Interviewer: The target is a BolA-like protein from Triparma.

Target sequence: MENEEDLRQRITSSLTEALNGTPDHLEIQIEGSCTDGEAKVTMLVVSSSFNSLKRLDRHKLVNAAMKGYLDDGGEIHALTLKLQTPEQYNK

Starting minibinder: NNSSSSGGDEDDEFRDLIEYMREFLRMLYRLLRKLRKQKKDKKIVKKLEAKIEELERKVKKVTDDQVEEVLAEFRSIRRSLMRALRQ

Co-folded model of the target and the binder:
């Protein structure tokens, strides 16, 4: 529980920095063990920063921001991303 | 209503993601080849090879709403390969 909440807060900070602002909407679901590097994370990230980015570039941006969690020794072994503009989300 | 832009732009973006997956697949096979040269446990190499082959089959049939899940599998397998190479 504390490890999961710590991970959520760190992810939120990493995304806020990468997007140059707080995401318009953010959902983070965490399954598995954060301490064994076996966390499976599913995220919905909604940001107006994606308005100027093609879908692949959104994935590249967010994966770069998440690199420390995904690399060897990080908490996340699987990360599923849904990356939408506010317009796409409100559709 | 912005829903009318379903033509060429969205097809191009999906095509970009498929091409990225193909590039990613080539990278995974390169890592697997490197792992084989390290004389690691053959069971680990065969397990990872099977996962990459399954992923390749998935890419051939991937739909737009499956892209995110398939990309997650790519990253997971890459992480497994990198961990095996480091040991």
């Amino acid at each position: 529980m504390e490890n999961e909440e710590d991970l959520r807060q760190r992810i939120t900070s990493s995304l806020t920095e990468a997007l140059n602002g707080t995401p318009d909407h953010l959902e983070i679901q965490i399954e598995g063990s954060c301490t064994d590097g076996e966390a499976k994370v599913t995220m919905l990230v909604v940001s107006s920063s994606f308005n100027s980015l093609k879908r692949l570039d959104r994935h590249k941006l967010v994966n770069a921001a998440m690199k420390g969690y995904l690399d060897d020794g990080g908490e996340i072994h699987a990360l599923t991303l849904k990356l939408q503009t506010p317009e796409q989300y409100n559709k | 209503n912005n829903s009318s832009s379903s033509g060429g732009d969205e097809d191009d973006e999906f095509r970009d993601l498929i091409e990225y997956m193909r590039e990613f697949l080539r990278m995974l096979y390169r890592l697997l080849r490197k792992l084989r040269k390290q004389k690691k446990d053959k069971k680990i190499v065969k397990k990872l090879e099977a996962k990459i082959e399954e992923l390749e089959r998935k890419v051939k049939k991937v739909t737009d709403d499956q892209v995110e899940e398939v990309l997650a599998e790519f990253r997971s397998i890459r992480r497994s390969l990198m961990r095996a190479l480091r040991q």

Designer: The structures and binding changes discussed here are all computed, and none is confirmed by measurement.

Interviewer: Is changing the binder's Tyr20 to Met bad news for predicted binding?

Designer: Yes, very bad news. Tyr20, on the first helix, lies against the target's Leu56 and Lys60, while Met keeps only Leu56. Elsewhere, hydrogen bonds to the target's Arg55 and Asp71 disappear. The broad aromatic ring probably covers this surface better than a thin, flexible chain.

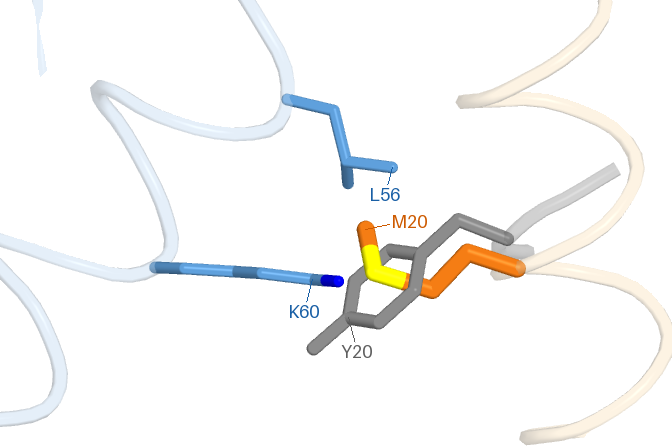
Binder Tyr20 to Met beside target Leu56 and Lys60, with the old side chain gray, the new one orange and target residues blue. In every panel, a dashed line is a polar contact in that particular model; some don't hold up in repeat predictions, and the text doesn't count them.

Interviewer: Relative to the running best, is the Leu71 to Ala variant predicted to be tighter or looser?

Designer: Far looser. Leu71, on the third helix, rests against the target's His59, and with Ala the binder has no reliable placement. A lone methyl group presumably leaves a gap where leucine supplies hydrophobic contact.

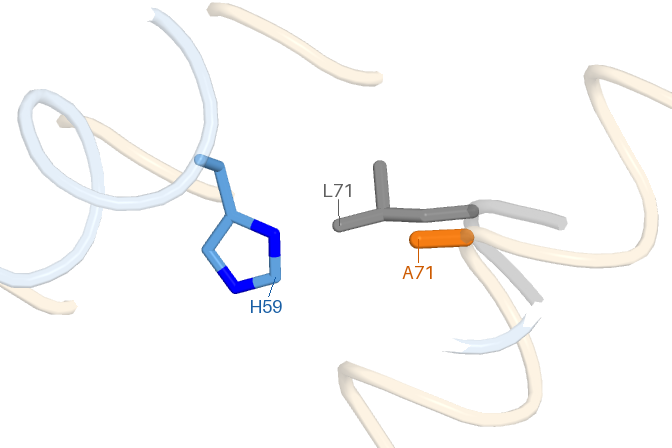
Binder Leu71 to Ala near target His59.

Interviewer: Does combining Asn2 to Leu, Glu13 to Arg, Ser76 to Gly and Arg79 to His make modelled binding tighter or looser?

Designer: Much looser, with no dependable pose. In the running best, Glu13 lies against the target's Lys54 and Arg55, where another positive charge could be repelled. Arg79 hydrogen-bonds to the target backbone at Gly37, Leu70, Asp71, Gly74 and Ile76, a reach His probably lacks. Ser76 only grazes the target's His77, and Asn2 has no steady partner. No single substitution can be blamed.

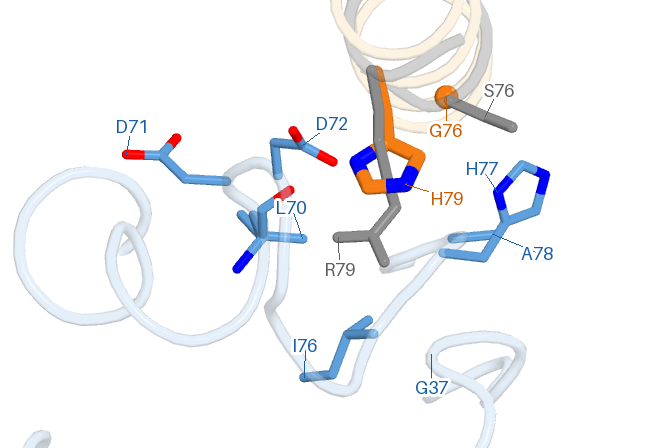
Binder Arg79 to His and Ser76 to Gly, with target Gly37, Leu70, Asp71, Ile76 and His77.

Interviewer: Would Ser3 to Asn, Glu13 to Arg, Asp64 to Gly and Arg79 to Lys together be a predicted gain or loss?

Designer: A large loss, and the binder's position is again uncertain. Ser3 has no lasting contact, but Gly64 cannot make Asp64's salt bridge with the target's Arg55, and Arg13 would put positive charge near that same residue. Lys79 stays positive with fewer hydrogen-bond donors. Their separate effects are unresolved here.

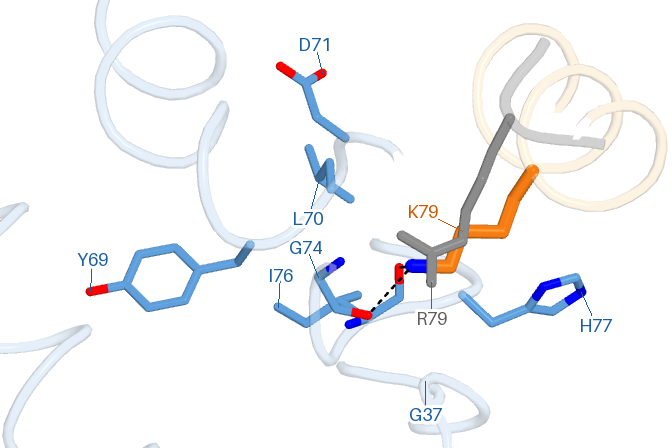
Binder Arg79 to Lys, with target Gly37, Leu70, Asp71, Gly74 and Ile76.

Interviewer: Is Leu17 to Trp worth pursuing for predicted binding?

Designer: No, it is expected to bind far worse. Leu17, on the first helix, nestles against the target's Arg55 and Leu56. The Trp variant finds no convincing fit, suggesting that its large, rigid ring crowds this spot.

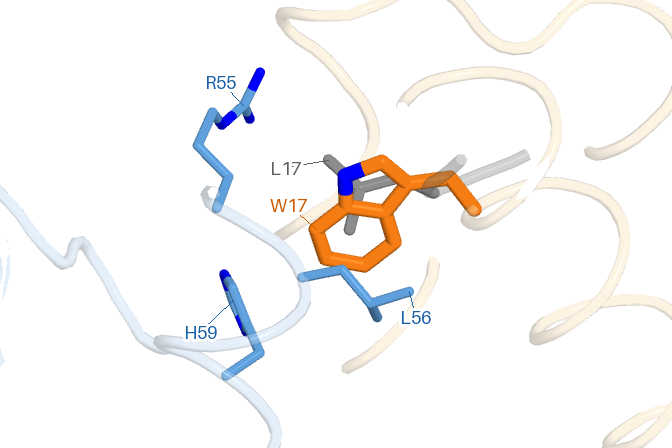
Binder Leu17 to Trp near target Arg55, Leu56 and His59.

Interviewer: Is computed binding lower or higher after Glu68 to Gln, Arg79 to Phe, Arg83 to Lys and Arg86 to Tyr?

Designer: Far lower, with no trustworthy pose. Glu68, Arg83 and Arg86 originally form salt bridges with the target's Arg55, Glu38 and Asp72, respectively, and only Lys83 retains its charge. Phe also cannot supply Arg79's side-chain hydrogen bonds. The combined loss of polar contacts is a plausible cause.

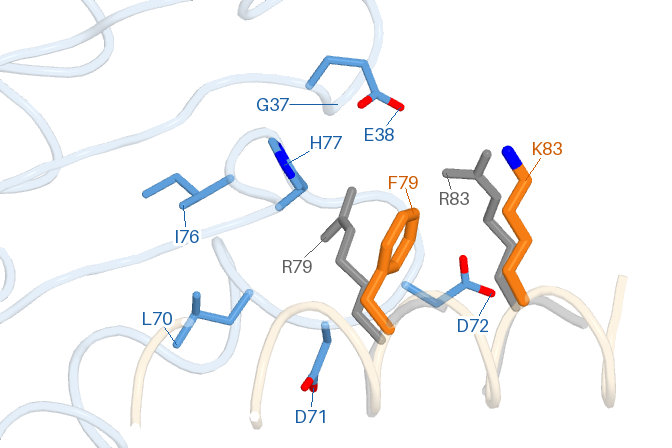
Binder Arg79 to Phe and Arg83 to Lys, laid onto the earlier design's pose, with target Gly37, Glu38, Asp71 and Asp72.

Interviewer: Is Arg79 to Met on its own bad news for predicted binding?

Designer: Yes, it is plainly worse. Met touches the target's Leu70 but gives up Arg79's hydrogen bonds and its contact with the target's His77. This cluster of backbone oxygens seems to need a positive donor, so length alone is insufficient.

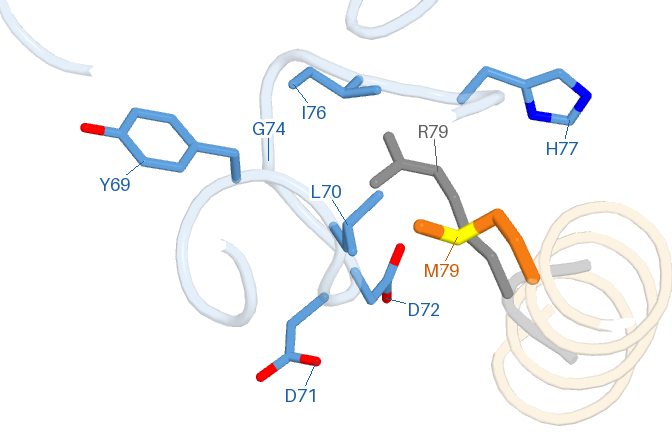
Binder Arg79 to Met, with target Leu70, Asp71, Gly74, Ile76 and His77.

Interviewer: Is the Ser76 to Thr variant modelled as tighter or looser than the running best?

Designer: Tighter, and it becomes the running best. Where Ser only brushes the target's His77, Thr sits against it and hydrogen-bonds to its backbone. The added methyl group likely supplies contact while helping orient the hydroxyl.

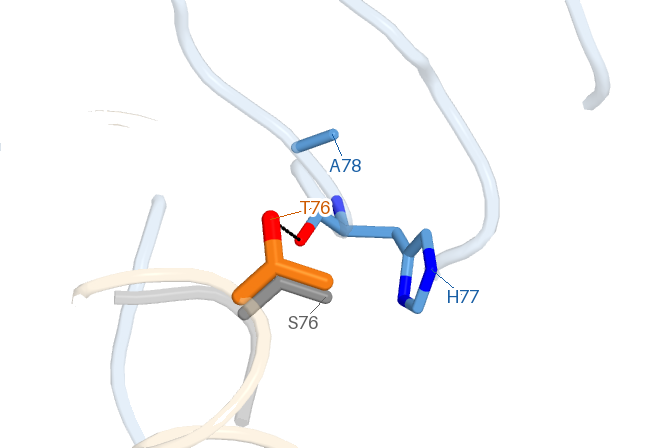
Binder Ser76 to Thr beside target His77 and Ala78.

Interviewer: With Thr76 in place, is Arg79 to Lys expected to bind more tightly or more loosely?

Designer: Neither, it binds about as well, so Arg stays. Lys loses part of arginine's network but still hydrogen-bonds to the target backbone at Gly74 and Ile76 and leans on Leu70. Together with the Met result, this suggests that a long, positive donor matters more than keeping every bond.

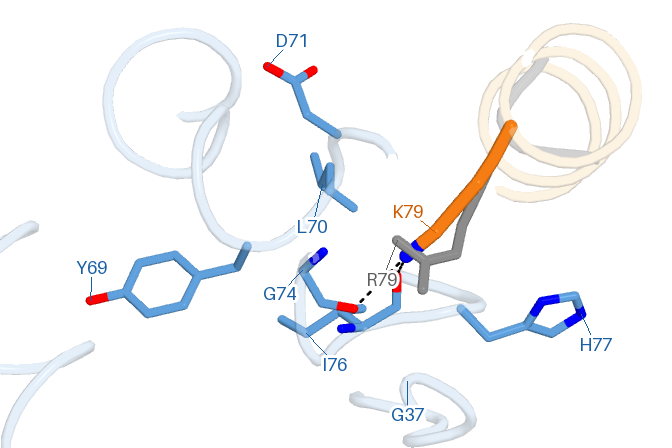
Binder Arg79 to Lys, with target Leu70, Gly74, Ile76 and His77.

Interviewer: Would Leu17 to Met be a predicted gain or loss?

Designer: Neither, and Leu stays. Met keeps the target's Arg55 and Leu56 and also reaches His59. The binder's Asp16 and Val67 pick up contacts, while its Arg75 stops packing against the target's Asn63. A flexible chain apparently fits where Trp does not, without any net benefit.

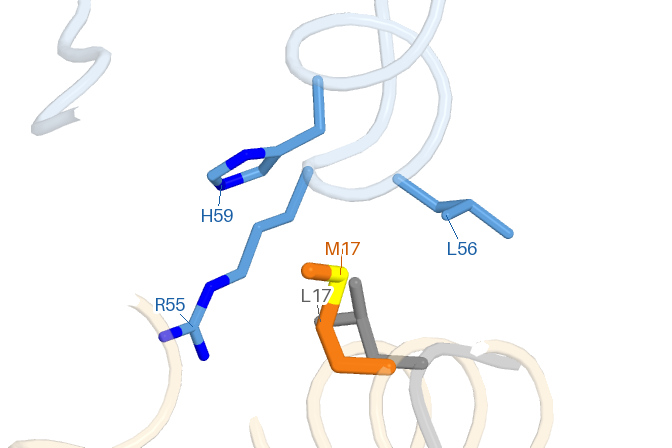
Binder Leu17 to Met near target Arg55, Leu56 and His59.

Interviewer: Is Ala72 to Leu worth pursuing for modelled binding?

Designer: No, it comes out far worse. Ala72 sits against Thr80 on a target strand, whereas Leu contacts Ala78 and Leu79 instead. The binder's Glu68 loses touch with the target's Leu81, Thr76 loses its hydrogen bond, and Arg79 loses its bond to the target's Gly37. The extra bulk probably wedges the third helix out of position.

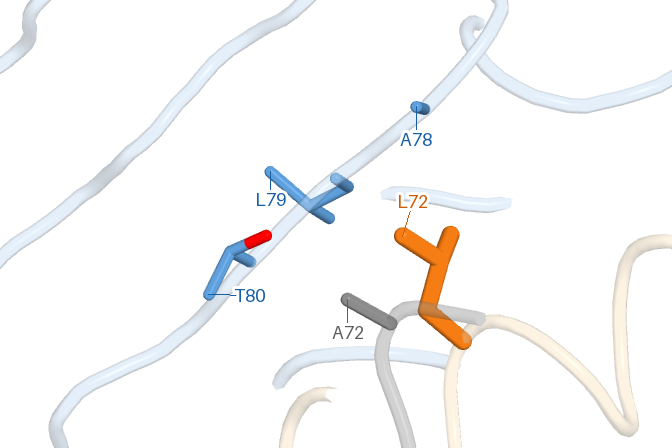
Binder Ala72 to Leu near target Ala78, Leu79 and Thr80.

Interviewer: Is predicted binding lower or higher after Asn1 to Ser, Asp9 to Gln, Asp64 to Asn and Arg75 to Leu?

Designer: Higher, and all four join Thr76 in the running best. Binder positions 1 and 9 have no steady contact before or after. Asn64 replaces the salt bridge to the target's Arg55 with a hydrogen bond and keeps its backbone bond, while the binder's Val67 now meets Arg55 too. Leu75 gives up hydrogen bonds to the target's Asn63 and Leu79, only skimming those residues and Leu70. The contacts don't clearly explain the gain, and no one substitution can take the credit.

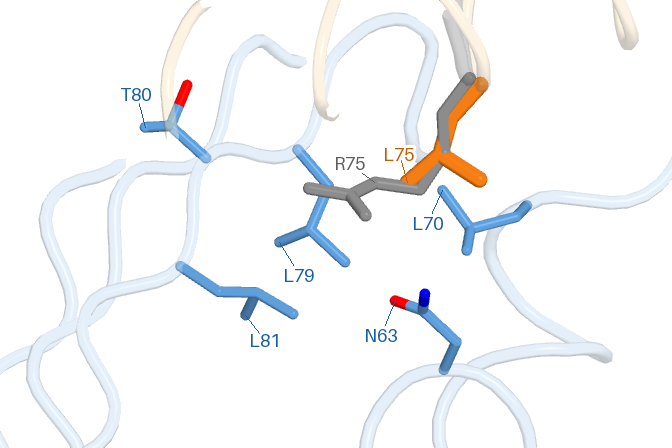
Binder Arg75 to Leu, with target Asn63, Leu70 and Leu79.

Interviewer: Is Leu71 to Met bad news for computed binding?

Designer: Yes, it is weaker. Met still meets the target's His59, but the binder's Val67 loses contact with the target's Arg55. Since Ala also fares poorly, leucine's branched shape may matter along with its size.

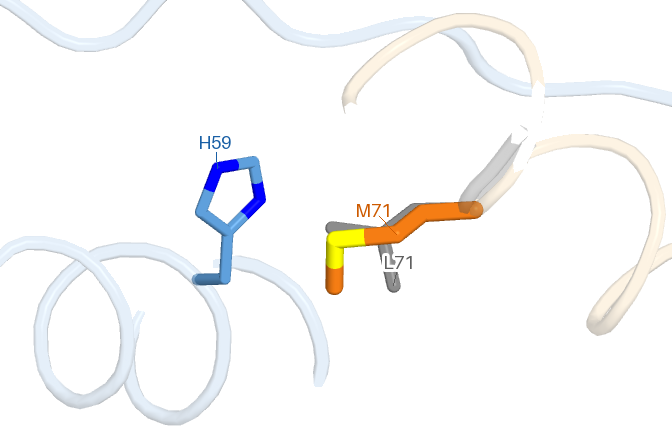
Binder Leu71 to Met beside target His59.

Interviewer: Is the Val62 to Leu variant predicted to be tighter or looser than the running best?

Designer: Neither, so Val stays. This position lies in a binder loop, and neither side chain has a stable contact with the target, which likely explains the indifference.

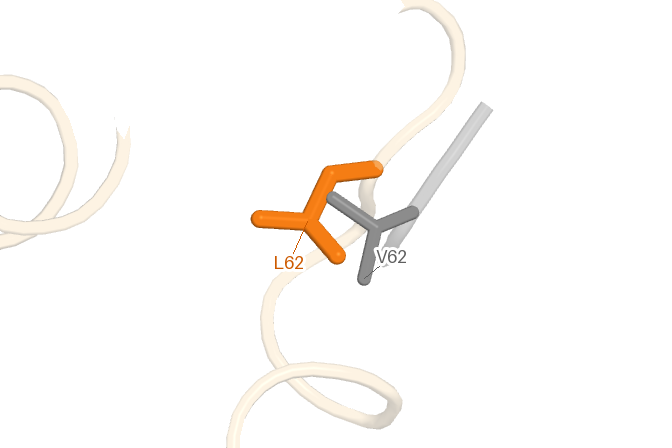
Binder Val62 to Leu, with no target residue close enough to be drawn.

Interviewer: Is Arg86 to Ser expected to bind more tightly or more loosely?

Designer: It binds about as well, and Arg is kept. In the running best, Arg86 makes only a glancing contact with the target's Asp72, while Ser hydrogen-bonds to it. A polar contact at the end of the helix, probably exposed to water, may be worth little.

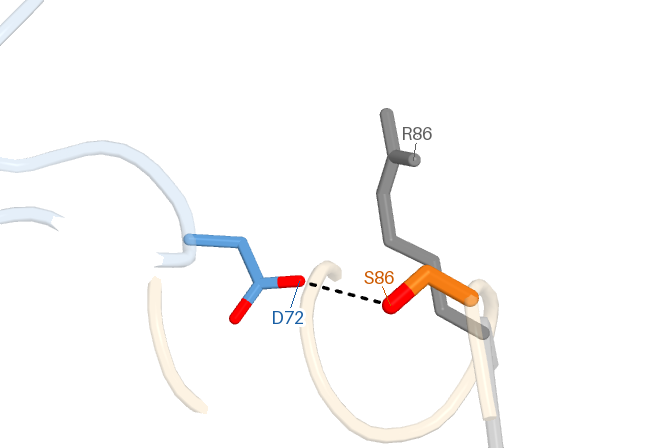
Binder Arg86 to Ser beside target Asp72.

Interviewer: Would Phe14 to Val be a predicted gain or loss?

Designer: A loss, so Phe stays. Phe14 has no consistent target contact, and Val only grazes the target's Arg55, so the contacts don't explain it. The ring may support the binder's own fold.

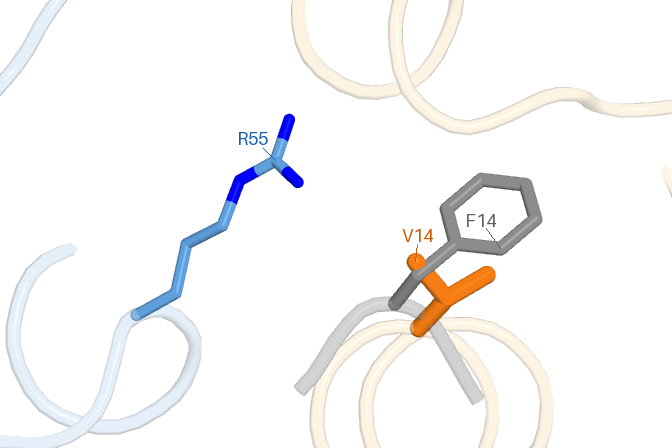
Binder Phe14 to Val near target Arg55.

Interviewer: Which design is best overall?

Designer: The one carrying Asn1 to Ser, Asp9 to Gln, Asp64 to Asn, Arg75 to Leu and Ser76 to Thr. It is predicted to bind far better than the starting design, with a confidently modelled interface.

Final sequence: SNSSSSGGQEDDEFRDLIEYMREFLRMLYRLLRKLRKQKKDKKIVKKLEAKIEELERKVKKVTNDQVEEVLAEFLTIRRSLMRALRQ

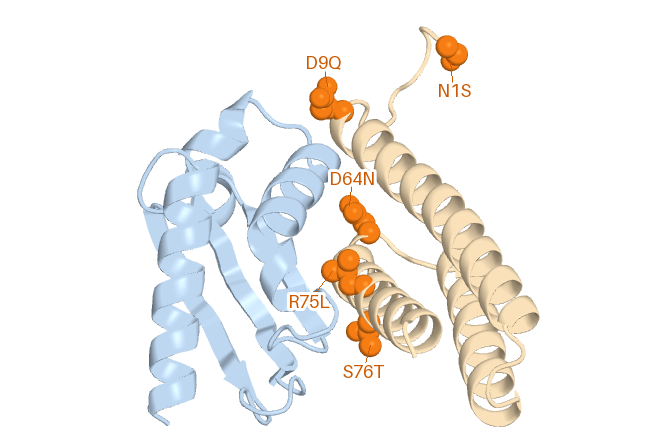
The final complex, with the target pale blue, the binder pale orange and side chains that differ from the start as orange spheres.

Interviewer: What does this target want from a binder?

Designer: Against the target helix bearing Arg55, Leu56, His59 and Lys60, the predictions favor well-fitted hydrophobic side chains: aromatic Tyr at binder position 20, Leu or Met at 17, and Leu at 71. The best design also surrounds the target's Arg55 with Glu13, Asn64, Val67 and Glu68, and pairs Arg83 with the target's Asp72, though none of these is tested alone.

Along the target's strand and adjoining loop, the predictions favor a small residue like Ala at binder position 72, Thr at 76 to engage the target's His77, and Arg or Lys at 79 to bond with backbone oxygens. Binder positions 62 and 86 tolerate the changes tried. The things to avoid are Trp at 17, bulk at 72, Met at 20, Ala or Met at 71, an uncharged residue at 79, and shrinking Phe14.